The target is a DinB-like domain-containing protein from Bacillaceae.

Target sequence: MEYRSSFFVWAVLETGFFCFLFYNKRENVNGGMFMAIWERVNFTRTATVNTLEKIDEGKWDQQPEGFPNTIRWNAGHIYLVMEALMTKAAPDLETNIQKYAPFFSPGTKPSDWPDTVPSKEDIIHLLVDQQKRMQQHLDSRLSDQPANEIMIGPLKLESIDDLLNFLLFHEGMHLGVIQSQMKLV

Starting minibinder sequence: SSDDEDEVRRLIAEKIVKAGKFDANDIVEALIFDMFGDDGEEGDEELAKIVARMLKKHGVDVKDFIKEYPAKSPKQRRIYRLALEAAQ

Backbone model:
Amino acid sequence: MEYRSSFFVWAVLETGFFCFLFYNKRENVNGGMFMAIWERVNFTRTATVNTLEKIDEGKWDQQPEGFPNTIRWNAGHIYLVMEALMTKAAPDLETNIQKYAPFFSPGTKPSDWPDTVPSKEDIIHLLVDQQKRMQQHLDSRLSDQPANEIMIGPLKLESIDDLLNFLLFHEGMHLGVIQSQMKLV
Amino acid sequence: SSDDEDEVRRLIAEKIVKAGKFDANDIVEALIFDMFGDDGEEGDEELAKIVARMLKKHGVDVKDFIKEYPAKSPKQRRIYRLALEAAQ
Repeated sequence: MEYRSSFFVWAVLETGFFCFLFYNKRENVNGGMFMAIWERVNFTRTATVNTLEKIDEGKWDQQPEGFPNTIRWNAGHIYLVMEALMTKAAPDLETNIQKYAPFFSPGTKPSDWPDTVPSKEDIIHLLVDQQKRMQQHLDSRLSDQPANEIMIGPLKLESIDDLLNFLLFHEGMHLGVIQSQMKLV
Repeated sequence: SSDDEDEVRRLIAEKIVKAGKFDANDIVEALIFDMFGDDGEEGDEELAKIVARMLKKHGVDVKDFIKEYPAKSPKQRRIYRLALEAAQ
């Protein structure tokens, strides 16, 4: 609240109040800013899931002319890239990289998939679960630097918040591909 | 051009996926190429360095990789030649 921020600023000069006031002000500003990022992440993932739910499973493996892959691949790829970047940024997180990398890593393709592929239901569950799991574990860490440096071409990602913003771009790009593919299958 | 770069990237991923050792760093490096791999001759050199680095990380000799997946275009041959040089 605006009045509380102004009030606490001039009261901050007293000893331990200085540390407490900065902590509260930083958390409110960061909390409000971080709430905006999760609103965007949640909005984007909801759009992805709603789009995927409309597409019959039988269409998930049809590969339109001119596309190198399928709806199933793009949906799984959205999931895997977030897992991979978060594993690199926060190695203490338990992630599913090894299980899904053979299916959805950049450079994989549906024709080379091993045995049983994740179903539409499995992939949607993974996407919904990932949304909850990432917010639960990373909300308090948004200002933290990634544990390992992450460069995406010329773009340096210097916080977990920066990573989430990049991942919004990445998910939106692949959702656009899914939306194009669904019109052709 | 960009199709040739995509093919090289795909072949590397195929080899590493078959080895069952695709990790987060491999995914991030492959993502960079998926998004930025069309930079002409300077891009060819950068791609070749990543090819050499990824193959080495996974114990794959660049010469053996090329024998298994022969170049299909002049651009792929250039990338492979540069990867051999970078592996030295």

All structures here are model-generated, and the effects on binding are predicted from them, not measured.

The first step is I27D, in helix 2 of the binder, and its predicted effect is to reduce binding relative to the starting design. Binder I27 rests against target L80, A84 and I97, all nonpolar, whereas the aspartate variant cannot be placed reliably on the target. A likely reason is that a carboxylate would have to shed water to enter this patch, with no positive partner there to compensate. The starting design remains the parent, meaning the best design so far and the one that receives the next mutation.

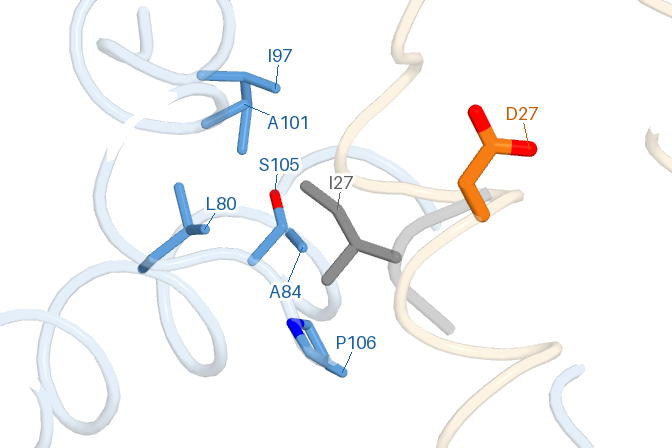
I27D laid onto the parent's pose near target L80, A84 and I97, with the old side chain in gray, the new one in orange and target residues in blue. Dashes in these pictures mark polar contacts in a single prediction; the text counts only contacts that most of the models share.

Next is I27F, which is predicted to perform worse against the target than the parent. Phenylalanine keeps the position hydrophobic, but replaces a compact branched side chain with a larger, flat ring. The isoleucine's packing against target L80, A84 and I97 gives way to an uncertain binding arrangement, so there are no dependable new contacts to explain the loss. The parent keeps I27.

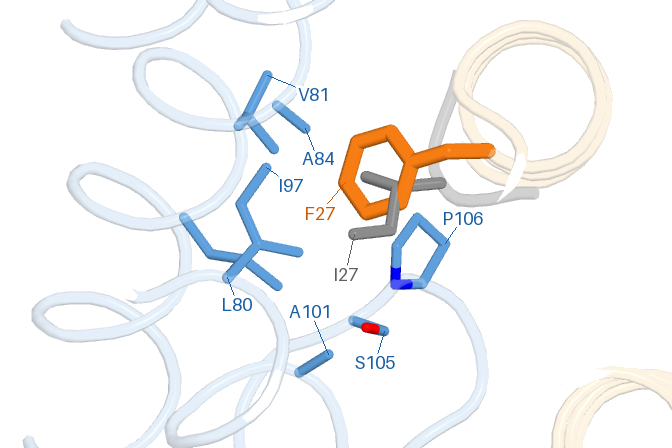
I27F among target L80, V81, A84, I97, S105 and P106.

I16L, in binder helix 1, seems to help binding in the prediction. Neither the isoleucine nor the leucine is in consistent contact with the target. Elsewhere, binder F22 loses its contact with target A101 and binder F36 loses its contact with target P154, so the contacts do not explain the gain. Leucine generally suits a helix better than the beta-branched isoleucine does, which makes an effect on the binder's own fold plausible. I16L is carried forward.

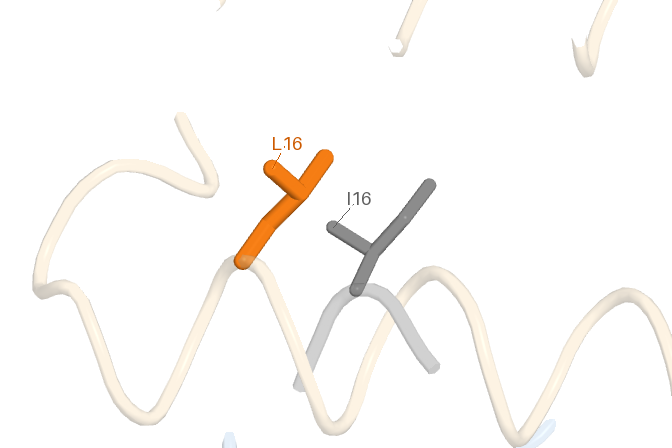
I16L on the binder, with no target residue near enough to be drawn.

Introducing I27F into this new parent sharply decreases its predicted affinity. Binder I27 still lies against target L80, A84 and I97 before the mutation, and again no trustworthy complex emerges with the ring in its place. Whatever L16 contributes, it is not enough to make phenylalanine favorable in this sequence, and the mutation is dropped.

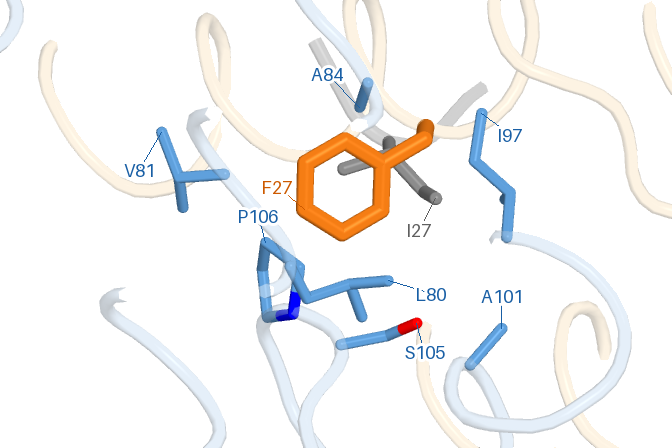
I27F in the I16L background, with target L80, V81, A84, I97 and P106.

What A24N does to computed binding is reduce it, by a wide margin. Binder A24, in helix 2, tucks its methyl group against target A84 and T87. Asparagine is larger and needs hydrogen-bond partners for its amide, and the variant has no well-defined position on the target. My inference is that the two helices approach too closely here to accommodate it. A24 stays.

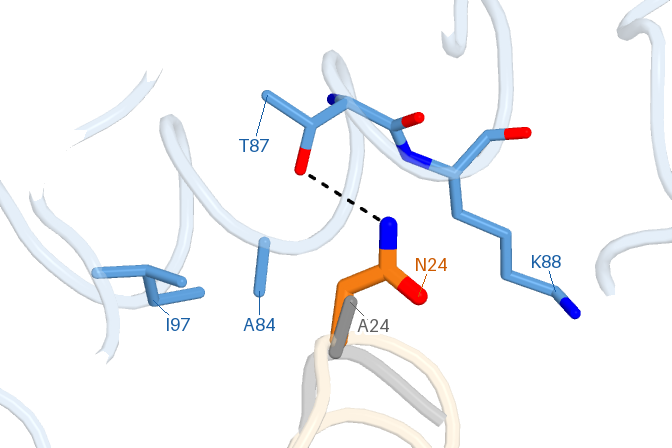
A24N beside target A84, T87, K88 and I97.

One residue along, the N25L variant is predicted to perform far worse than the parent. Binder N25 both hydrogen-bonds to target K88 and lies against it. Leucine could in principle touch the lysine's carbon chain, but its side chain cannot accept a hydrogen bond from the charged tip. That missing polar interaction is a reasonable suspect, although the variant's placement is too uncertain to confirm it. The parent is unchanged.

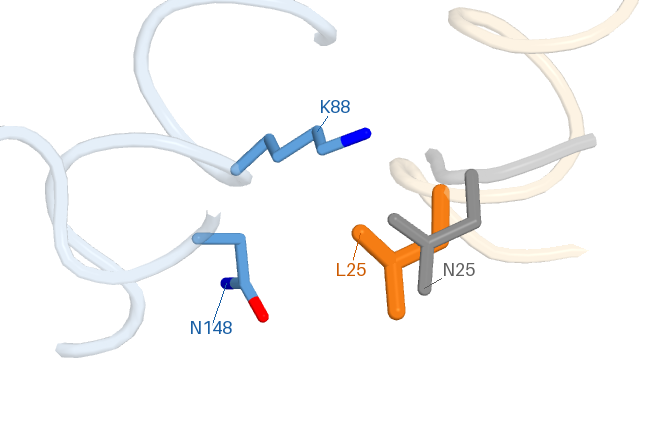
N25L with target K88 and N148.

Back at binder position 27, I27M seems to hurt predicted binding badly. Methionine is nonpolar and close to isoleucine in size, yet no reliable arrangement replaces the parent's contacts with target L80, A84 and I97. Hydrophobicity alone therefore looks insufficient. Shape may matter too, and a flexible, unbranched chain gives up more freedom when it has to settle into one position. The mutation is not kept.

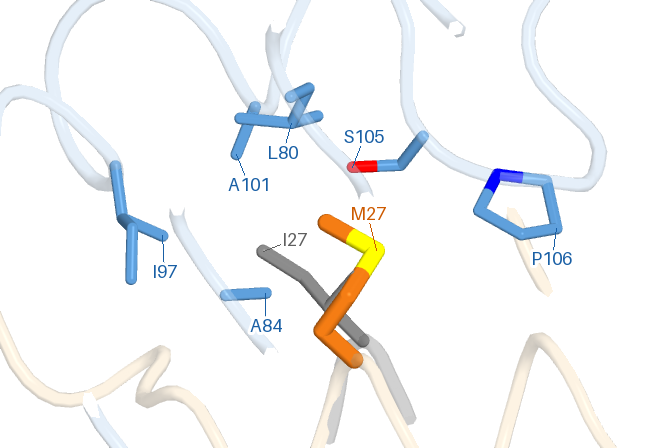
I27M facing target L80, A84, I97, A101, S105 and P106.

Putting I27S into the binder greatly lowers its expected affinity. Serine is small and polar, so it would probably leave much of the surface of target L80, A84 and I97 uncovered, while offering a hydroxyl that those side chains cannot pair with. The variant does not settle into a convincing complex. Since serine is neutral, a charge like that of aspartate is evidently not required to upset this site. I27 is retained.

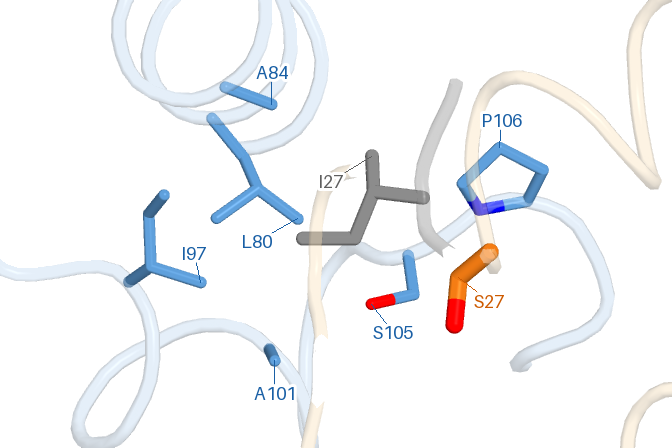
I27S laid onto the parent's pose, near target L80, A84 and I97.

The modelled effect of M35Q, further along helix 2, is a large reduction in binding. In the parent, binder M35 leans on the ring of target F166, a common and favorable pairing of a sulfur-containing side chain with an aromatic one. Glutamine has similar reach but ends in a polar amide, and with it the binding geometry becomes unclear. This suggests that the position needs nonpolar character as well as length, and M35 stays.

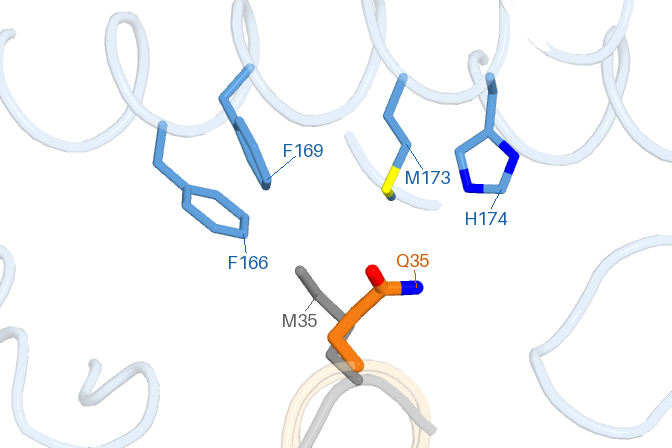
M35Q near target F166, F169, M173 and H174.

Against the target, R9M in binder helix 1 is predicted to perform better than the parent. The arginine only grazes target P106 and G107, and the methionine only grazes P106. The other change is that binder E7 comes near target D112, a like-charge pairing that should not help. The contacts thus offer little explanation, though a neutral, helix-friendly side chain may be a better neighbor for a proline-glycine loop. The parent now carries R9M and I16L.

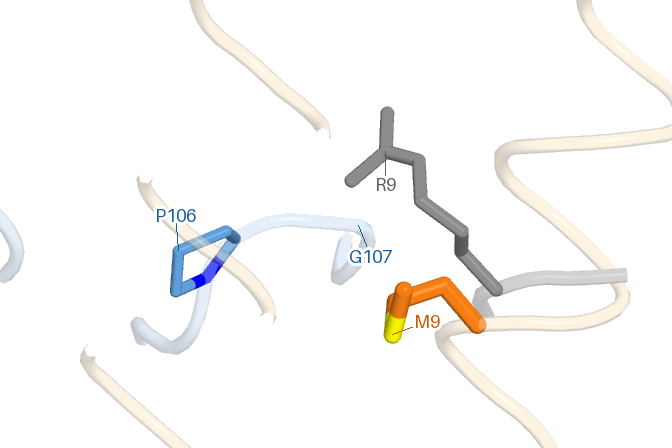
R9M next to target P106 and G107.

N25I looks very harmful to binding in the prediction. The parent's N25 hydrogen-bonds to target K88, and the isoleucine variant has no dependable docked arrangement. Both leucine and isoleucine have now fared poorly here, which strengthens the inference that the polar amide matters and that nonpolar bulk is no substitute for it. N25 is kept.

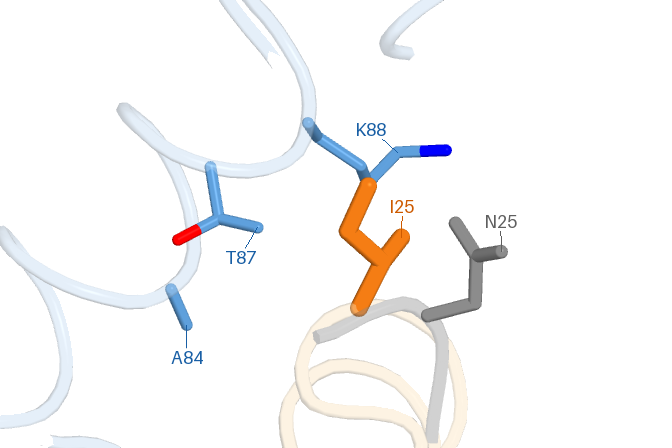
N25I laid onto the parent's pose, with target A84, T87 and K88.

Introducing A24V decreases the binder's predicted affinity. Valine keeps the alanine's contacts with target A84 and T87 and also reaches target K88 and I97. Elsewhere, binder R10 moves against target K109, bringing positive charges together, binder D34 loses contact with target P106, and binder E7 is no longer close to target D112. The extra bulk may be shifting the binder enough to cost more than the added packing earns. Together with A24N, this points to a site that prefers a small residue, and alanine remains.

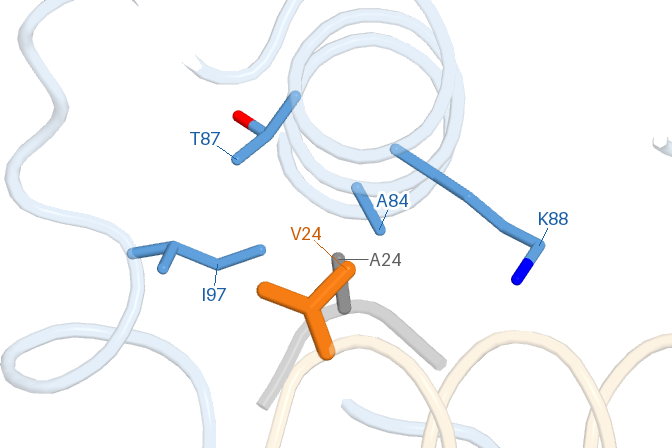
A24V against target A84, T87, K88 and I97.

The next step makes I27F in the parent carrying R9M and I16L, and its computed effect is to improve binding. The ring keeps the isoleucine's contacts with target L80, A84 and I97 and extends to V81, S105 and P106, spanning the target's helical patch and the neighboring loop. In helix 1, binder D6 now meets target G107, binder M9 settles against target P106, and binder E7 forms a salt bridge with target K109. Binder F22 loses its backbone hydrogen bond to target Q98.

Fuller coverage of the patch plausibly helps, but the same mutation ranks lower in both earlier backgrounds, and only R9M separates this attempt from the previous one. The benefit therefore appears to depend on context. Perhaps M9 lets helix 1 sit against the loop in a way that accommodates the ring, though the contacts do not establish that. F27 joins the parent.

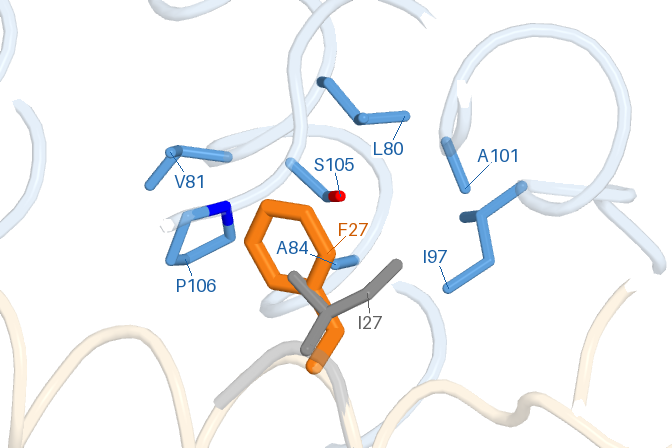
I27F in the R9M and I16L background, among target L80, V81, A84, I97, S105 and P106.

The F27D variant is expected to perform far worse than this parent. It removes the ring that links target L80, V81, A84 and I97 with S105 and P106, and no credible binding mode takes its place. As with I27D, the likely problem is a short, charged side chain facing a mostly nonpolar surface. F27 stays.

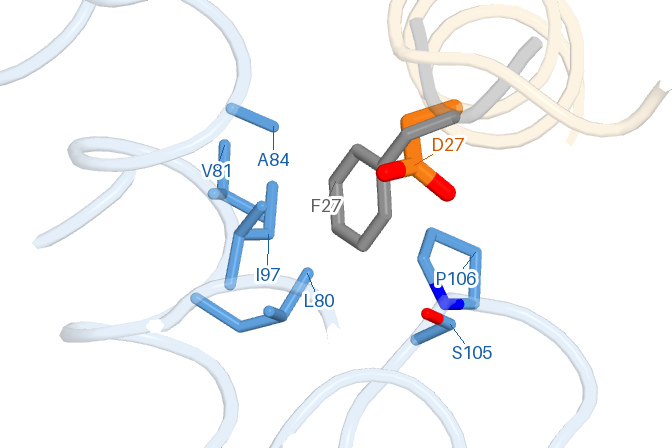
F27D with target L80, V81, A84, I97, S105 and P106.

D6L, near the start of binder helix 1, seems to hurt modelled binding. Aspartate and leucine both touch target G107, so the added hydrophobicity finds no new partner. Binder F22 regains its backbone hydrogen bond to target Q98, but binder M9 loses its packing with target P106 and binder M35 loses its packing with target H170. Those indirect losses may account for the result, since the local contact does not. The parent keeps D6.

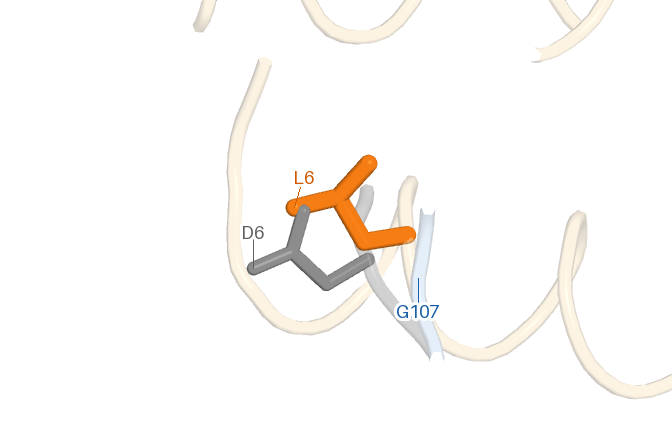
D6L beside target G107.

Introducing D23P, in the binder loop just before helix 2, causes a large drop in predicted affinity. D23 only brushes target I97, so there is little direct contact to lose, yet the proline variant cannot be positioned with any certainty. I would suspect a structural cause. Aspartate often caps the start of a helix, while proline restricts the backbone, so the swap could disturb how binder A24 and N25 are presented. D23 is retained.

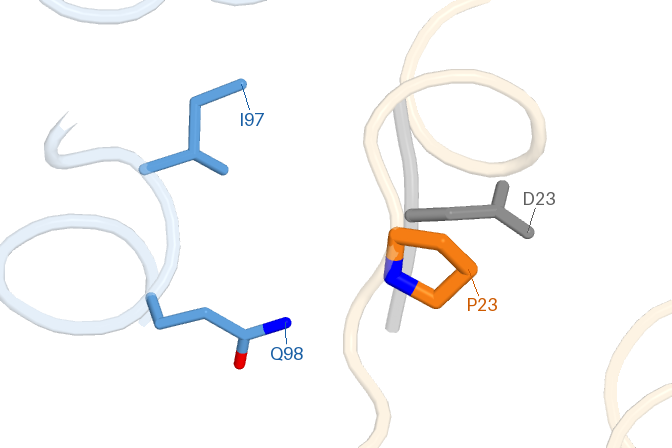
D23P near target I97 and Q98.

What A30L, in binder helix 2, does to predicted binding is improve it. Both alanine and leucine contact target P106, and binder V28 gains a contact with target A84. The longer side chain probably covers the proline's nonpolar ring more fully. Unlike position 24, this alanine site seems to have room for a larger residue, and L30 is carried forward.

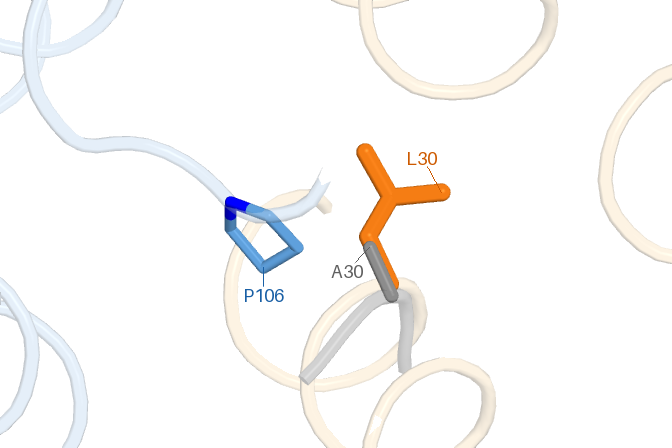
A30L against target P106.

K21T, in the binder loop between helices 1 and 2, is predicted to perform about on par with the parent. Lysine and threonine each make only glancing contact with target Q98. Binder F22 recovers its backbone hydrogen bond to Q98 while binder V28 loses its contact with target A84, changes that may offset each other. With no clear gain, K21 stays.

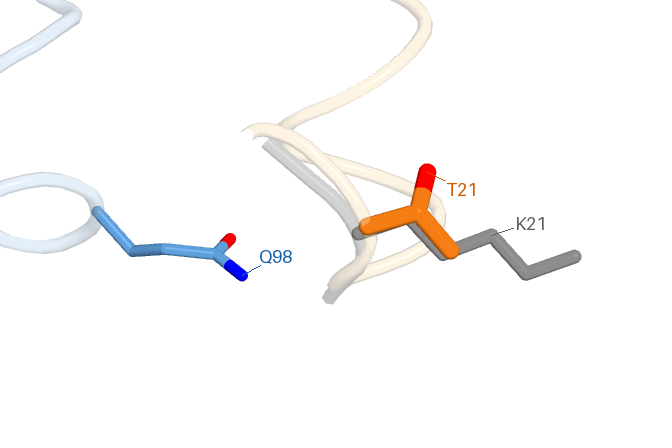
K21T next to target Q98.

The best design overall carries R9M, I16L, I27F and A30L. It ranks far above the start in predicted binding, and its interface is modelled with confidence.

Final sequence: SSDDEDEVMRLIAEKLVKAGKFDANDFVELLIFDMFGDDGEEGDEELAKIVARMLKKHGVDVKDFIKEYPAKSPKQRRIYRLALEAAQ

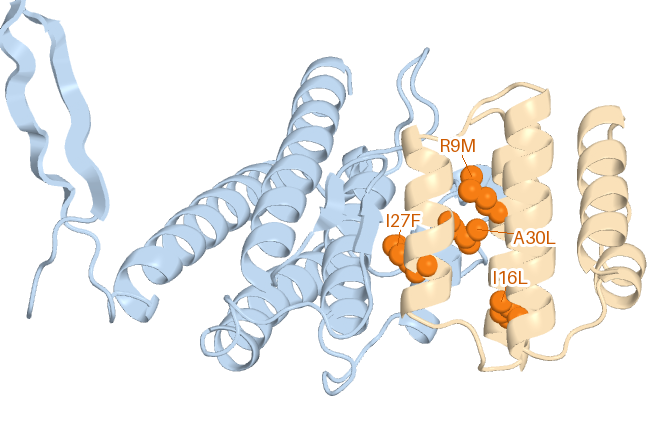
The whole final complex, with the target in pale blue, the binder in pale orange and the side chains changed by R9M, I16L, I27F and A30L as orange spheres.

For this target, the predictions favor a binder whose helix 2 presents a mostly nonpolar face with carefully matched side-chain sizes. At its center, binder F27 covers target L80, V81 and A84 and reaches S105 and P106, although phenylalanine outranks isoleucine only in the background containing M9. Target P106 is also surrounded by binder M9, L30, L31 and D34, with leucine preferred to alanine at position 30. Binder position 24 does best as a small alanine against target A84, T87 and K88, position 25 as an asparagine that hydrogen-bonds to K88, and position 35 as a methionine against target F166. Away from the interface, leucine is favored at binder position 16.

Other modelled contacts are untested by mutation. Binder V28 lies against target A84, L85 and K88, binder I32 and F36 meet target I152, and binder F22 rests on target I97 and A101. Binder R10 forms a salt bridge with target D112, and binder G20 makes a backbone hydrogen bond to target Q98.

On the binder, the predictions disfavor aspartate, serine or methionine at 27, larger residues at 24, aliphatic replacements at 25, glutamine at 35, proline at 23 and leucine at 6. They reward added hydrophobic bulk only at particular sites, and a substitution that ranks poorly in one parent can be worth testing again in another.